Researcher: This site on the bacterial ferric uptake regulation protein mixes charged side chains, which prefer water, with nonpolar ones, which prefer burial. How does a 66-residue helical minibinder accommodate both?

The target sequence is MARDFWSAELRRVAERLRQSGQRVTRQRLAIFTALARLGGHRTAEEIYELVRTQHPDVNLSTVYRNLDLGVELGLVTQTDLGGGVRRFELVRAERHHHLVCQQCGAVLELEDDLLEPLRAALLERYGFVARMDHFAIFGTCSACRSRSRTAGAPSPT

The starting binder is NREKFREAMEEFLRSFREDMRMIEGLYEYFLEKGDEEGLKDLREAAREMLEDYAKEYKKIVELKKQ

Backbone model:
Amino acid sequence: MARDFWSAELRRVAERLRQSGQRVTRQRLAIFTALARLGGHRTAEEIYELVRTQHPDVNLSTVYRNLDLGVELGLVTQTDLGGGVRRFELVRAERHHHLVCQQCGAVLELEDDLLEPLRAALLERYGFVARMDHFAIFGTCSACRSRSRTAGAPSPT
Amino acid sequence: NREKFREAMEEFLRSFREDMRMIEGLYEYFLEKGDEEGLKDLREAAREMLEDYAKEYKKIVELKKQ
């Protein structure tokens, strides 16, 4: 039977809310459903605009409170790229990691396999078994690096 | 007019179906776990959802009368 990918995430949301003593309410389901449907990294305003079309009693402050709860419970990841714009993503069941550009806010998916050499090195050198479920590495994307080189003095590095 | 009514009704039915499928999935999950408080929460959420859809339905019907 075919299943929407976000339905598994919503079951995890409901489970985590119950495990933490939180109620599974209509407003919470609506907000996390909107995040699951949009996918990717979304602002609270983007989530709010989707939620309000079907749930007019939900306001932006309610969206923020529930996204913050989601972050606290490990259901949602948050990225602050400066300038006060927070972006939210629903945590998926499978490991995935991100490269985040601090210049333009671009997010690239980083495959878990690329972290295996680091895990092995930590075990070898420190006897440390690393658990890396969701990793964010901040830097500058190739597009921003290209613009910086062409906008400034021609200086290869 | 008739085009606005049709579009609103189609969106209403799409949203309603999606929400009912979500409720069904969570109901089966909480039932399997024997989570009586989860089932109670879900029944309340479902009731509130149905009230909101009833209000939205009334608004859509008013478009037909215009």

Modeller: Every structure and binding effect discussed here is computed, not measured. Each candidate makes replacements in the current lead, the best binder so far.

Researcher: What does Y29F+A45L do to the starting binder?

Modeller: Binder Tyr29 hydrogen-bonds to target Glu15, and Ala45 rests against target Arg26. The pair is predicted to be severely damaging, leaving no reliable binding arrangement. Losing the hydroxyl or crowding Arg26 could be responsible.

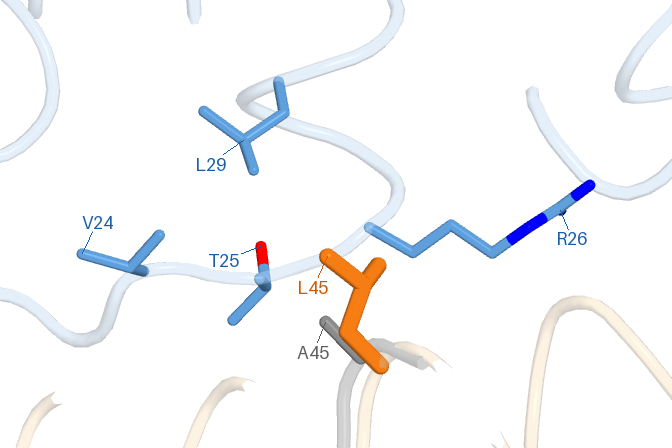
A45L near target Val24, Thr25, Arg26 and Leu29, with the old side chain gray, the new one orange and target residues blue. In every panel, a dashed line is a polar contact in that particular model; some don't hold up in repeat predictions, and the text doesn't count them.

Researcher: And M22E?

Modeller: Binder Met22 nestles against target Leu10 and Leu29. Glutamate is predicted to destabilize the complex, and the binder's placement becomes uncertain. Burying a charge among leucines is probably costly.

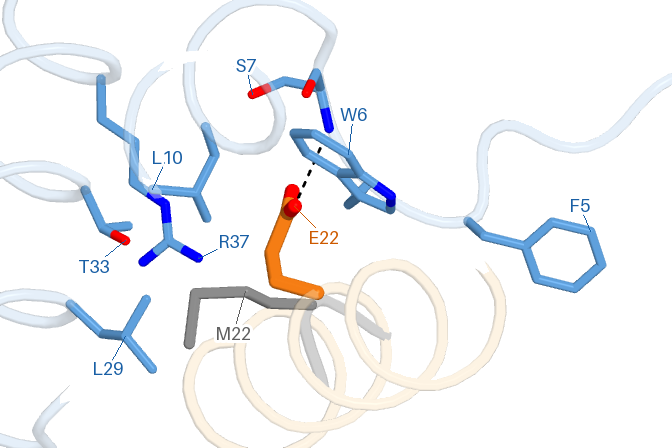
M22E amid target residues including Trp6, Leu10 and Leu29.

Researcher: What about E24R?

Modeller: Binder Glu24 has no lasting target contact, and the reversal is predicted to be tolerated, without gain. Arginine also finds no partner, while binder Ser15 loses its hydrogen bond to target Gln54. The starting binder stays.

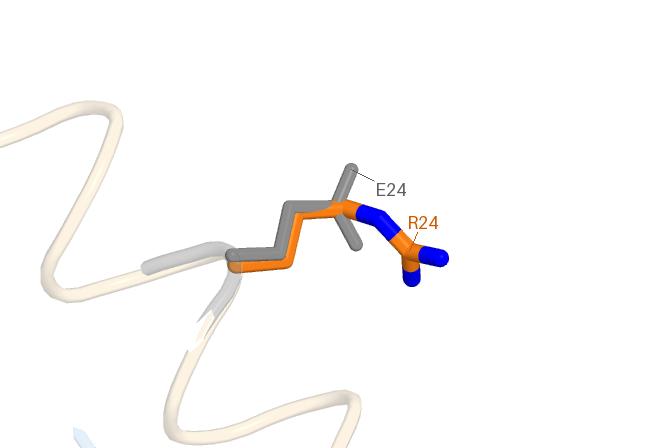
E24R, with no target residue close enough to draw.

Researcher: How does R21E+E48Q fare?

Modeller: Binder Arg21 lacks a steady partner, and Glu48 lies against target Arg26. This candidate is predicted to be advantageous and becomes the current lead. Gln48 hydrogen-bonds to Arg26, and Glu21 grazes target Arg3. Binder Asp52 gains a hydrogen bond to target His55, while Ser15 loses its bond to target Gln54. Less positive charge near an arginine-rich surface may help, but neither replacement is isolated.

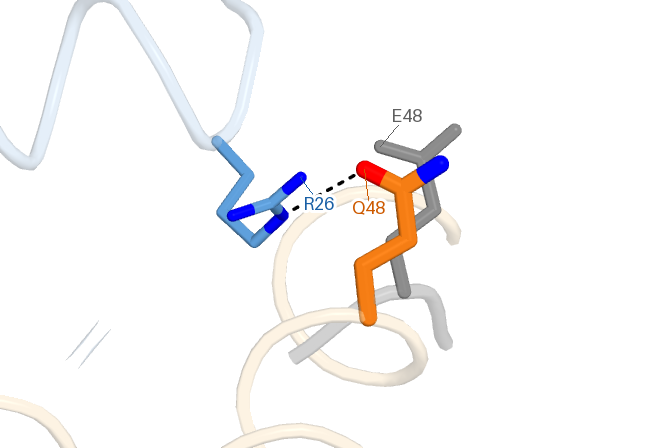
E48Q beside target Arg26.

Researcher: What happens with E21D+D41W+Y53H?

Modeller: Binder Glu21 grazes target Arg3, and Tyr53 contacts target Gln54. Binder Asp41 forms a salt bridge with target Arg23 and hydrogen-bonds to the backbone of neighboring Val24. The trio is predicted to destabilize the complex greatly, with no dependable pose. Exchanging that small polar anchor for bulky tryptophan is a plausible cause, though the others may contribute.

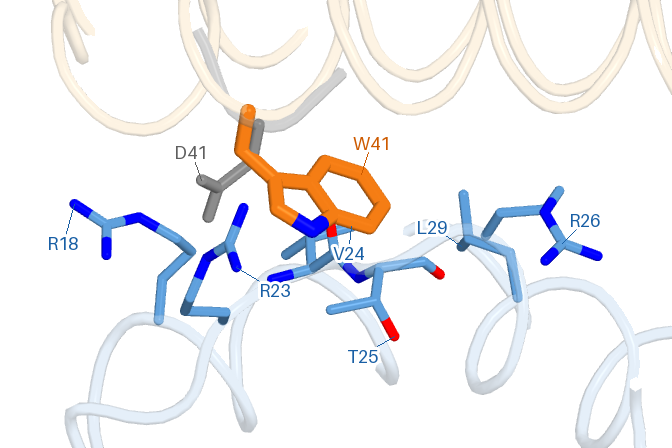
D41W laid onto the earlier pose, near target residues including Arg23 and Val24.

Researcher: And I60V?

Modeller: Binder Ile60 makes no sustained target contact. Valine is predicted to be neutral, probably because it makes none either, and is not kept.

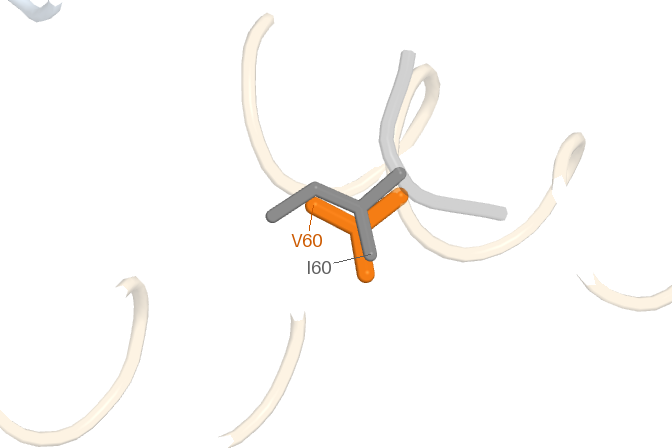
I60V, with no target residue within drawing range.

Researcher: What of E21D+Y29D+G38A?

Modeller: Binder Glu21 and Gly38 brush target Arg3 and Arg18, respectively, while Tyr29 lies against target Arg11 and hydrogen-bonds to Glu15 there. The prediction is heavily damaging, without a trustworthy pose. Aspartate at 29 would remove aromatic packing and might repel Glu15, but its share is unknown.

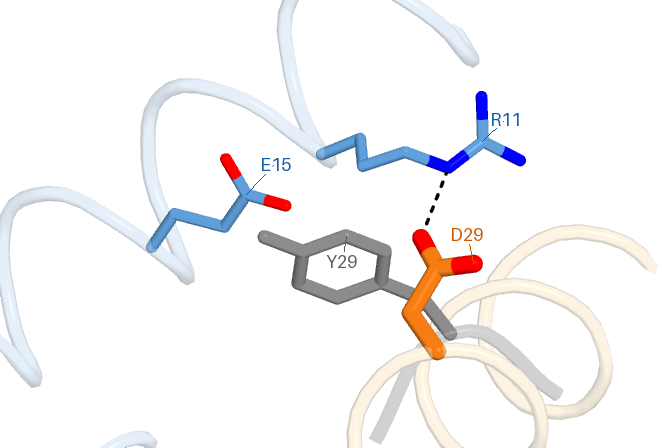
Y29D beside target Arg11 and Glu15.

Researcher: What does M49Y do?

Modeller: Binder Met49 contacts target Arg26 and Leu29. Tyrosine is predicted to stabilize the complex substantially and joins the current lead. It keeps those contacts, reaches target His55 and hydrogen-bonds to the backbone of target Ala30. The broader ring and its hydroxyl apparently outweigh the loss of binder Gln48's hydrogen bond to Arg26.

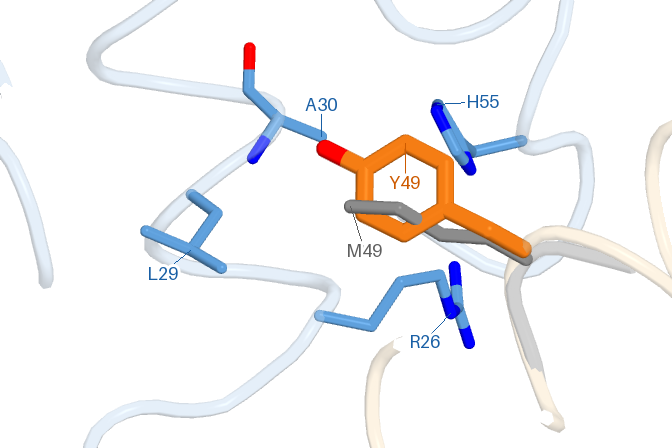
M49Y among target Arg26, Leu29, Ala30 and His55.

Researcher: And the reversion Q48E?

Modeller: Binder Gln48 now simply leans on target Arg26. Glutamate is predicted to make little difference, so glutamine stays. Salt bridges appear from Glu48 to Arg26 and from binder Glu21 to target Arg3, perhaps offset by the cost of shedding water.

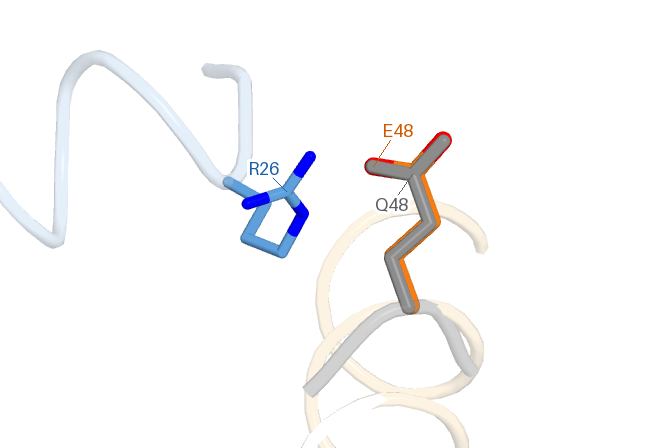
Q48E beside target Arg26.

Researcher: How about S15L+K40E+L42I?

Modeller: Binder Ser15 skims target Arg37 and Gln54, Lys40 has no steady partner, and Leu42 skims target Val24 and Leu29. The combination is predicted to be advantageous, and all three carry forward. Leu15 settles against Arg37 and Gln54, its backbone hydrogen-bonding to Arg37. Contacts at 40 and 42 are unchanged, while binder Glu37 gains a salt bridge to target Arg18. Fuller packing may help, though the credit cannot be divided.

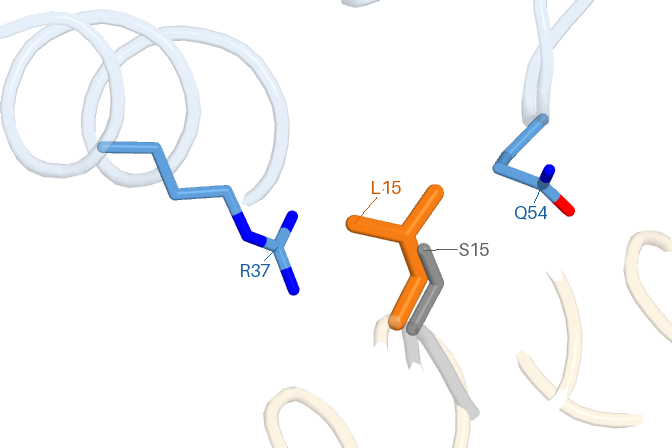
S15L beside target Arg37 and Gln54.

Researcher: What does Q48E do in this background?

Modeller: Binder Gln48 still rests on target Arg26. The replacement is predicted to be tolerated but is not adopted. The salt bridge returns, suggesting that charge here adds little.

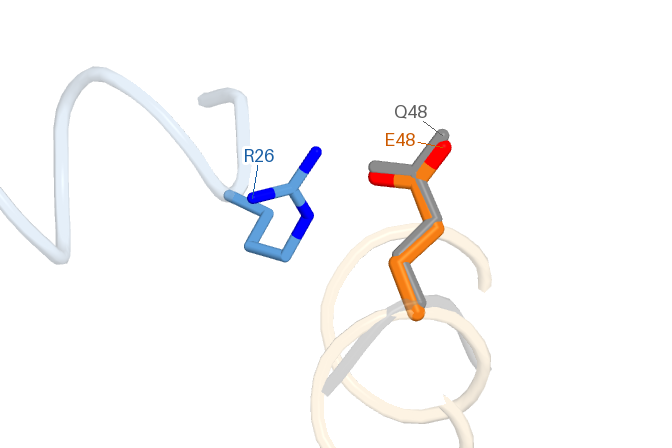
Q48E with target Arg26.

Researcher: And D19Y+G38Y?

Modeller: Binder Asp19 forms a salt bridge with target Arg37, and Gly38 lightly touches target Arg18. Together the tyrosines are predicted to be very damaging, and no convincing pose emerges. The lost charge pair, crowding at 38, or both could explain it.

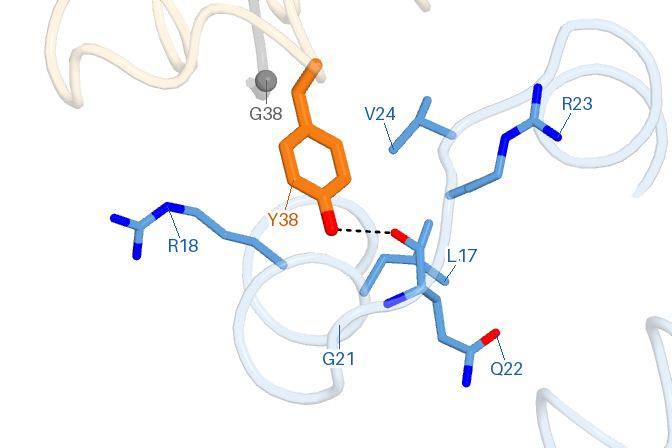
G38Y near target residues including Arg18, Arg23 and Val24.

Researcher: What follows from E18I?

Modeller: Binder Glu18 contacts target Trp6 and pairs with target Arg37. Isoleucine is predicted to destabilize the complex. It retains the Trp6 contact but loses the salt bridge, so this charge seems to matter.

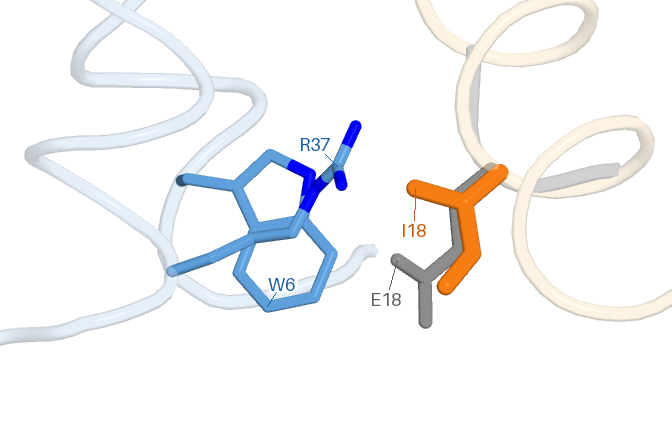
E18I beside target Trp6 and Arg37.

Researcher: And V61E?

Modeller: Binder Val61 has no regular target partner. The predicted effect is neutral, likely because glutamate finds none either. Valine remains.

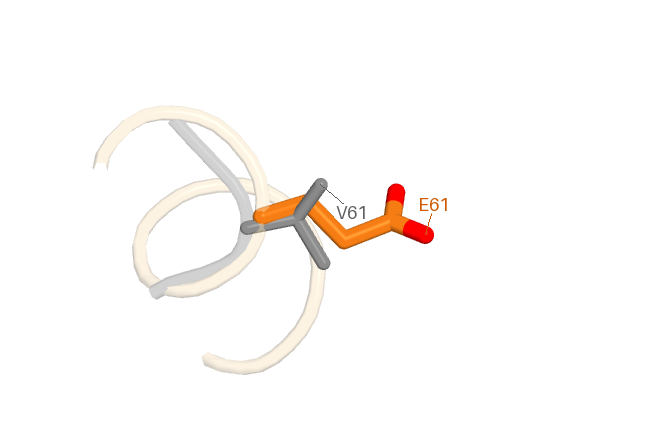
V61E, with no target residue near enough to show.

Researcher: What about E37R?

Modeller: Binder Glu37 forms a salt bridge with target Arg18. Reversing its charge is predicted to be tolerated, leaving the current lead in place. The arginine only brushes Arg18, and binder Met22 loses contact with target Trp6. This bridge appears dispensable.

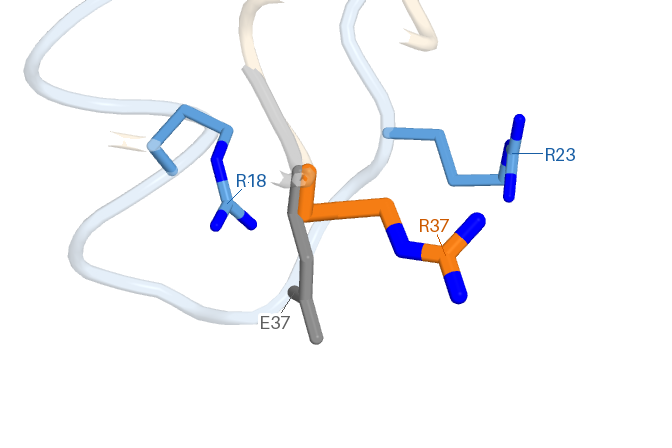
E37R near target Arg18 and Arg23.

Researcher: And within F5Y+E37R+K55R?

Modeller: Binder Glu37 has that same bridge, while binder Phe5 and Lys55 lack steady contacts. Predicted binding is about unchanged, and nothing is retained. Binder Arg37 lies against target Arg18, Arg55 grazes target Pro56, and Tyr5 stays unengaged, suggesting peripheral roles.

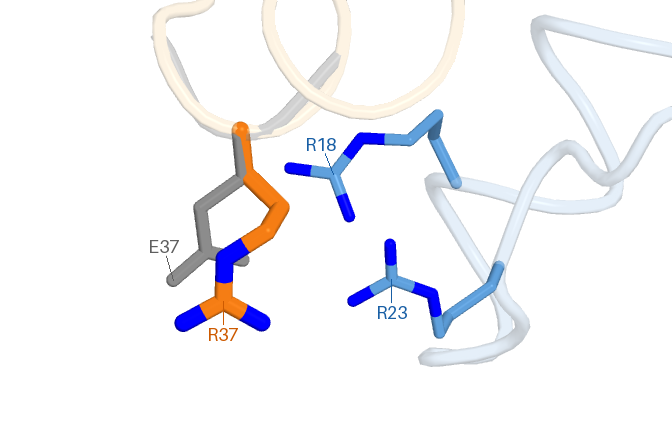
E37R in this combination, with target Arg18 and Arg23.

Researcher: How does I42T+A45G+D52E fare?

Modeller: Binder Ile42 skims target Val24 and Leu29, and Ala45 contacts target Arg26. Binder Asp52 pairs with Arg26 and hydrogen-bonds to target His55, though near the like-charged target Asp57. The set is predicted to destabilize the complex sharply, with no credible placement. Glycine and threonine may weaken the helix, or the longer acid may fit poorly.

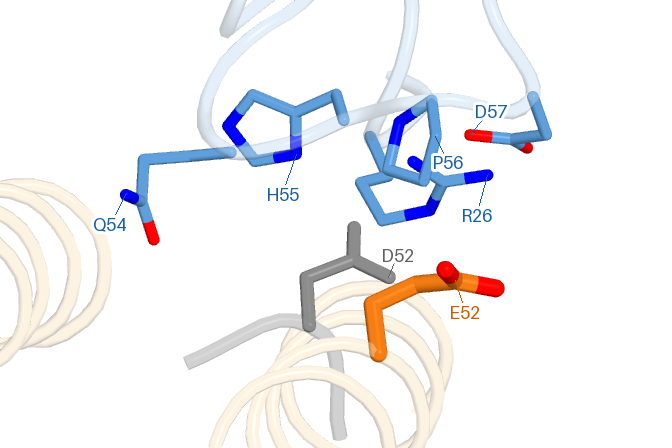
D52E near target residues including Arg26, His55 and Asp57.

Researcher: Which design comes out best?

Modeller: The one carrying S15L+R21E+K40E+L42I+E48Q+M49Y, predicted to be far more stable in complex than the starting binder, with a confidently modelled interface.

Its sequence is NREKFREAMEEFLRLFREDMEMIEGLYEYFLEKGDEEGLEDIREAARQYLEDYAKEYKKIVELKKQ

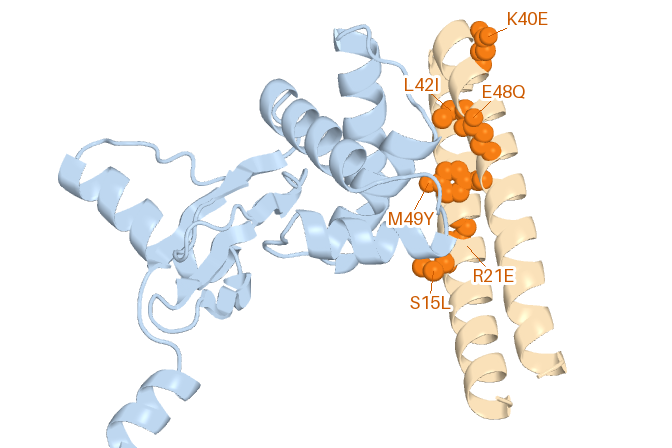
The final complex, with the target pale blue, the binder pale orange and changed side chains as orange spheres.

Researcher: What does this target want from a binder?

Modeller: On the first helix, the predictions favor nonpolar Met22 against target Trp6, Leu10 and Leu29, and an acid at 18 facing target Arg37. The best design also meets that arginine with Leu15 and Asp19, while its Leu26, Tyr29 and Phe30 cover the target helix from Arg11 to Arg18.

On the second helix, the clearest preference is tyrosine at 49, combining packing with a hydrogen bond to the target backbone. Short acids at 41 and 52, facing target Arg23 and Arg26, and small residues at 38 and 45 look worth keeping, though that evidence comes from combined replacements.

The predictions disfavor an acid at 22 or losing the acid at 18, and, less certainly, replacing Tyr29 or adding bulk at 38, 41 or 45. Salt bridges at binder positions 37 and 48 make little predicted difference, so a charge pair's value depends on where it sits.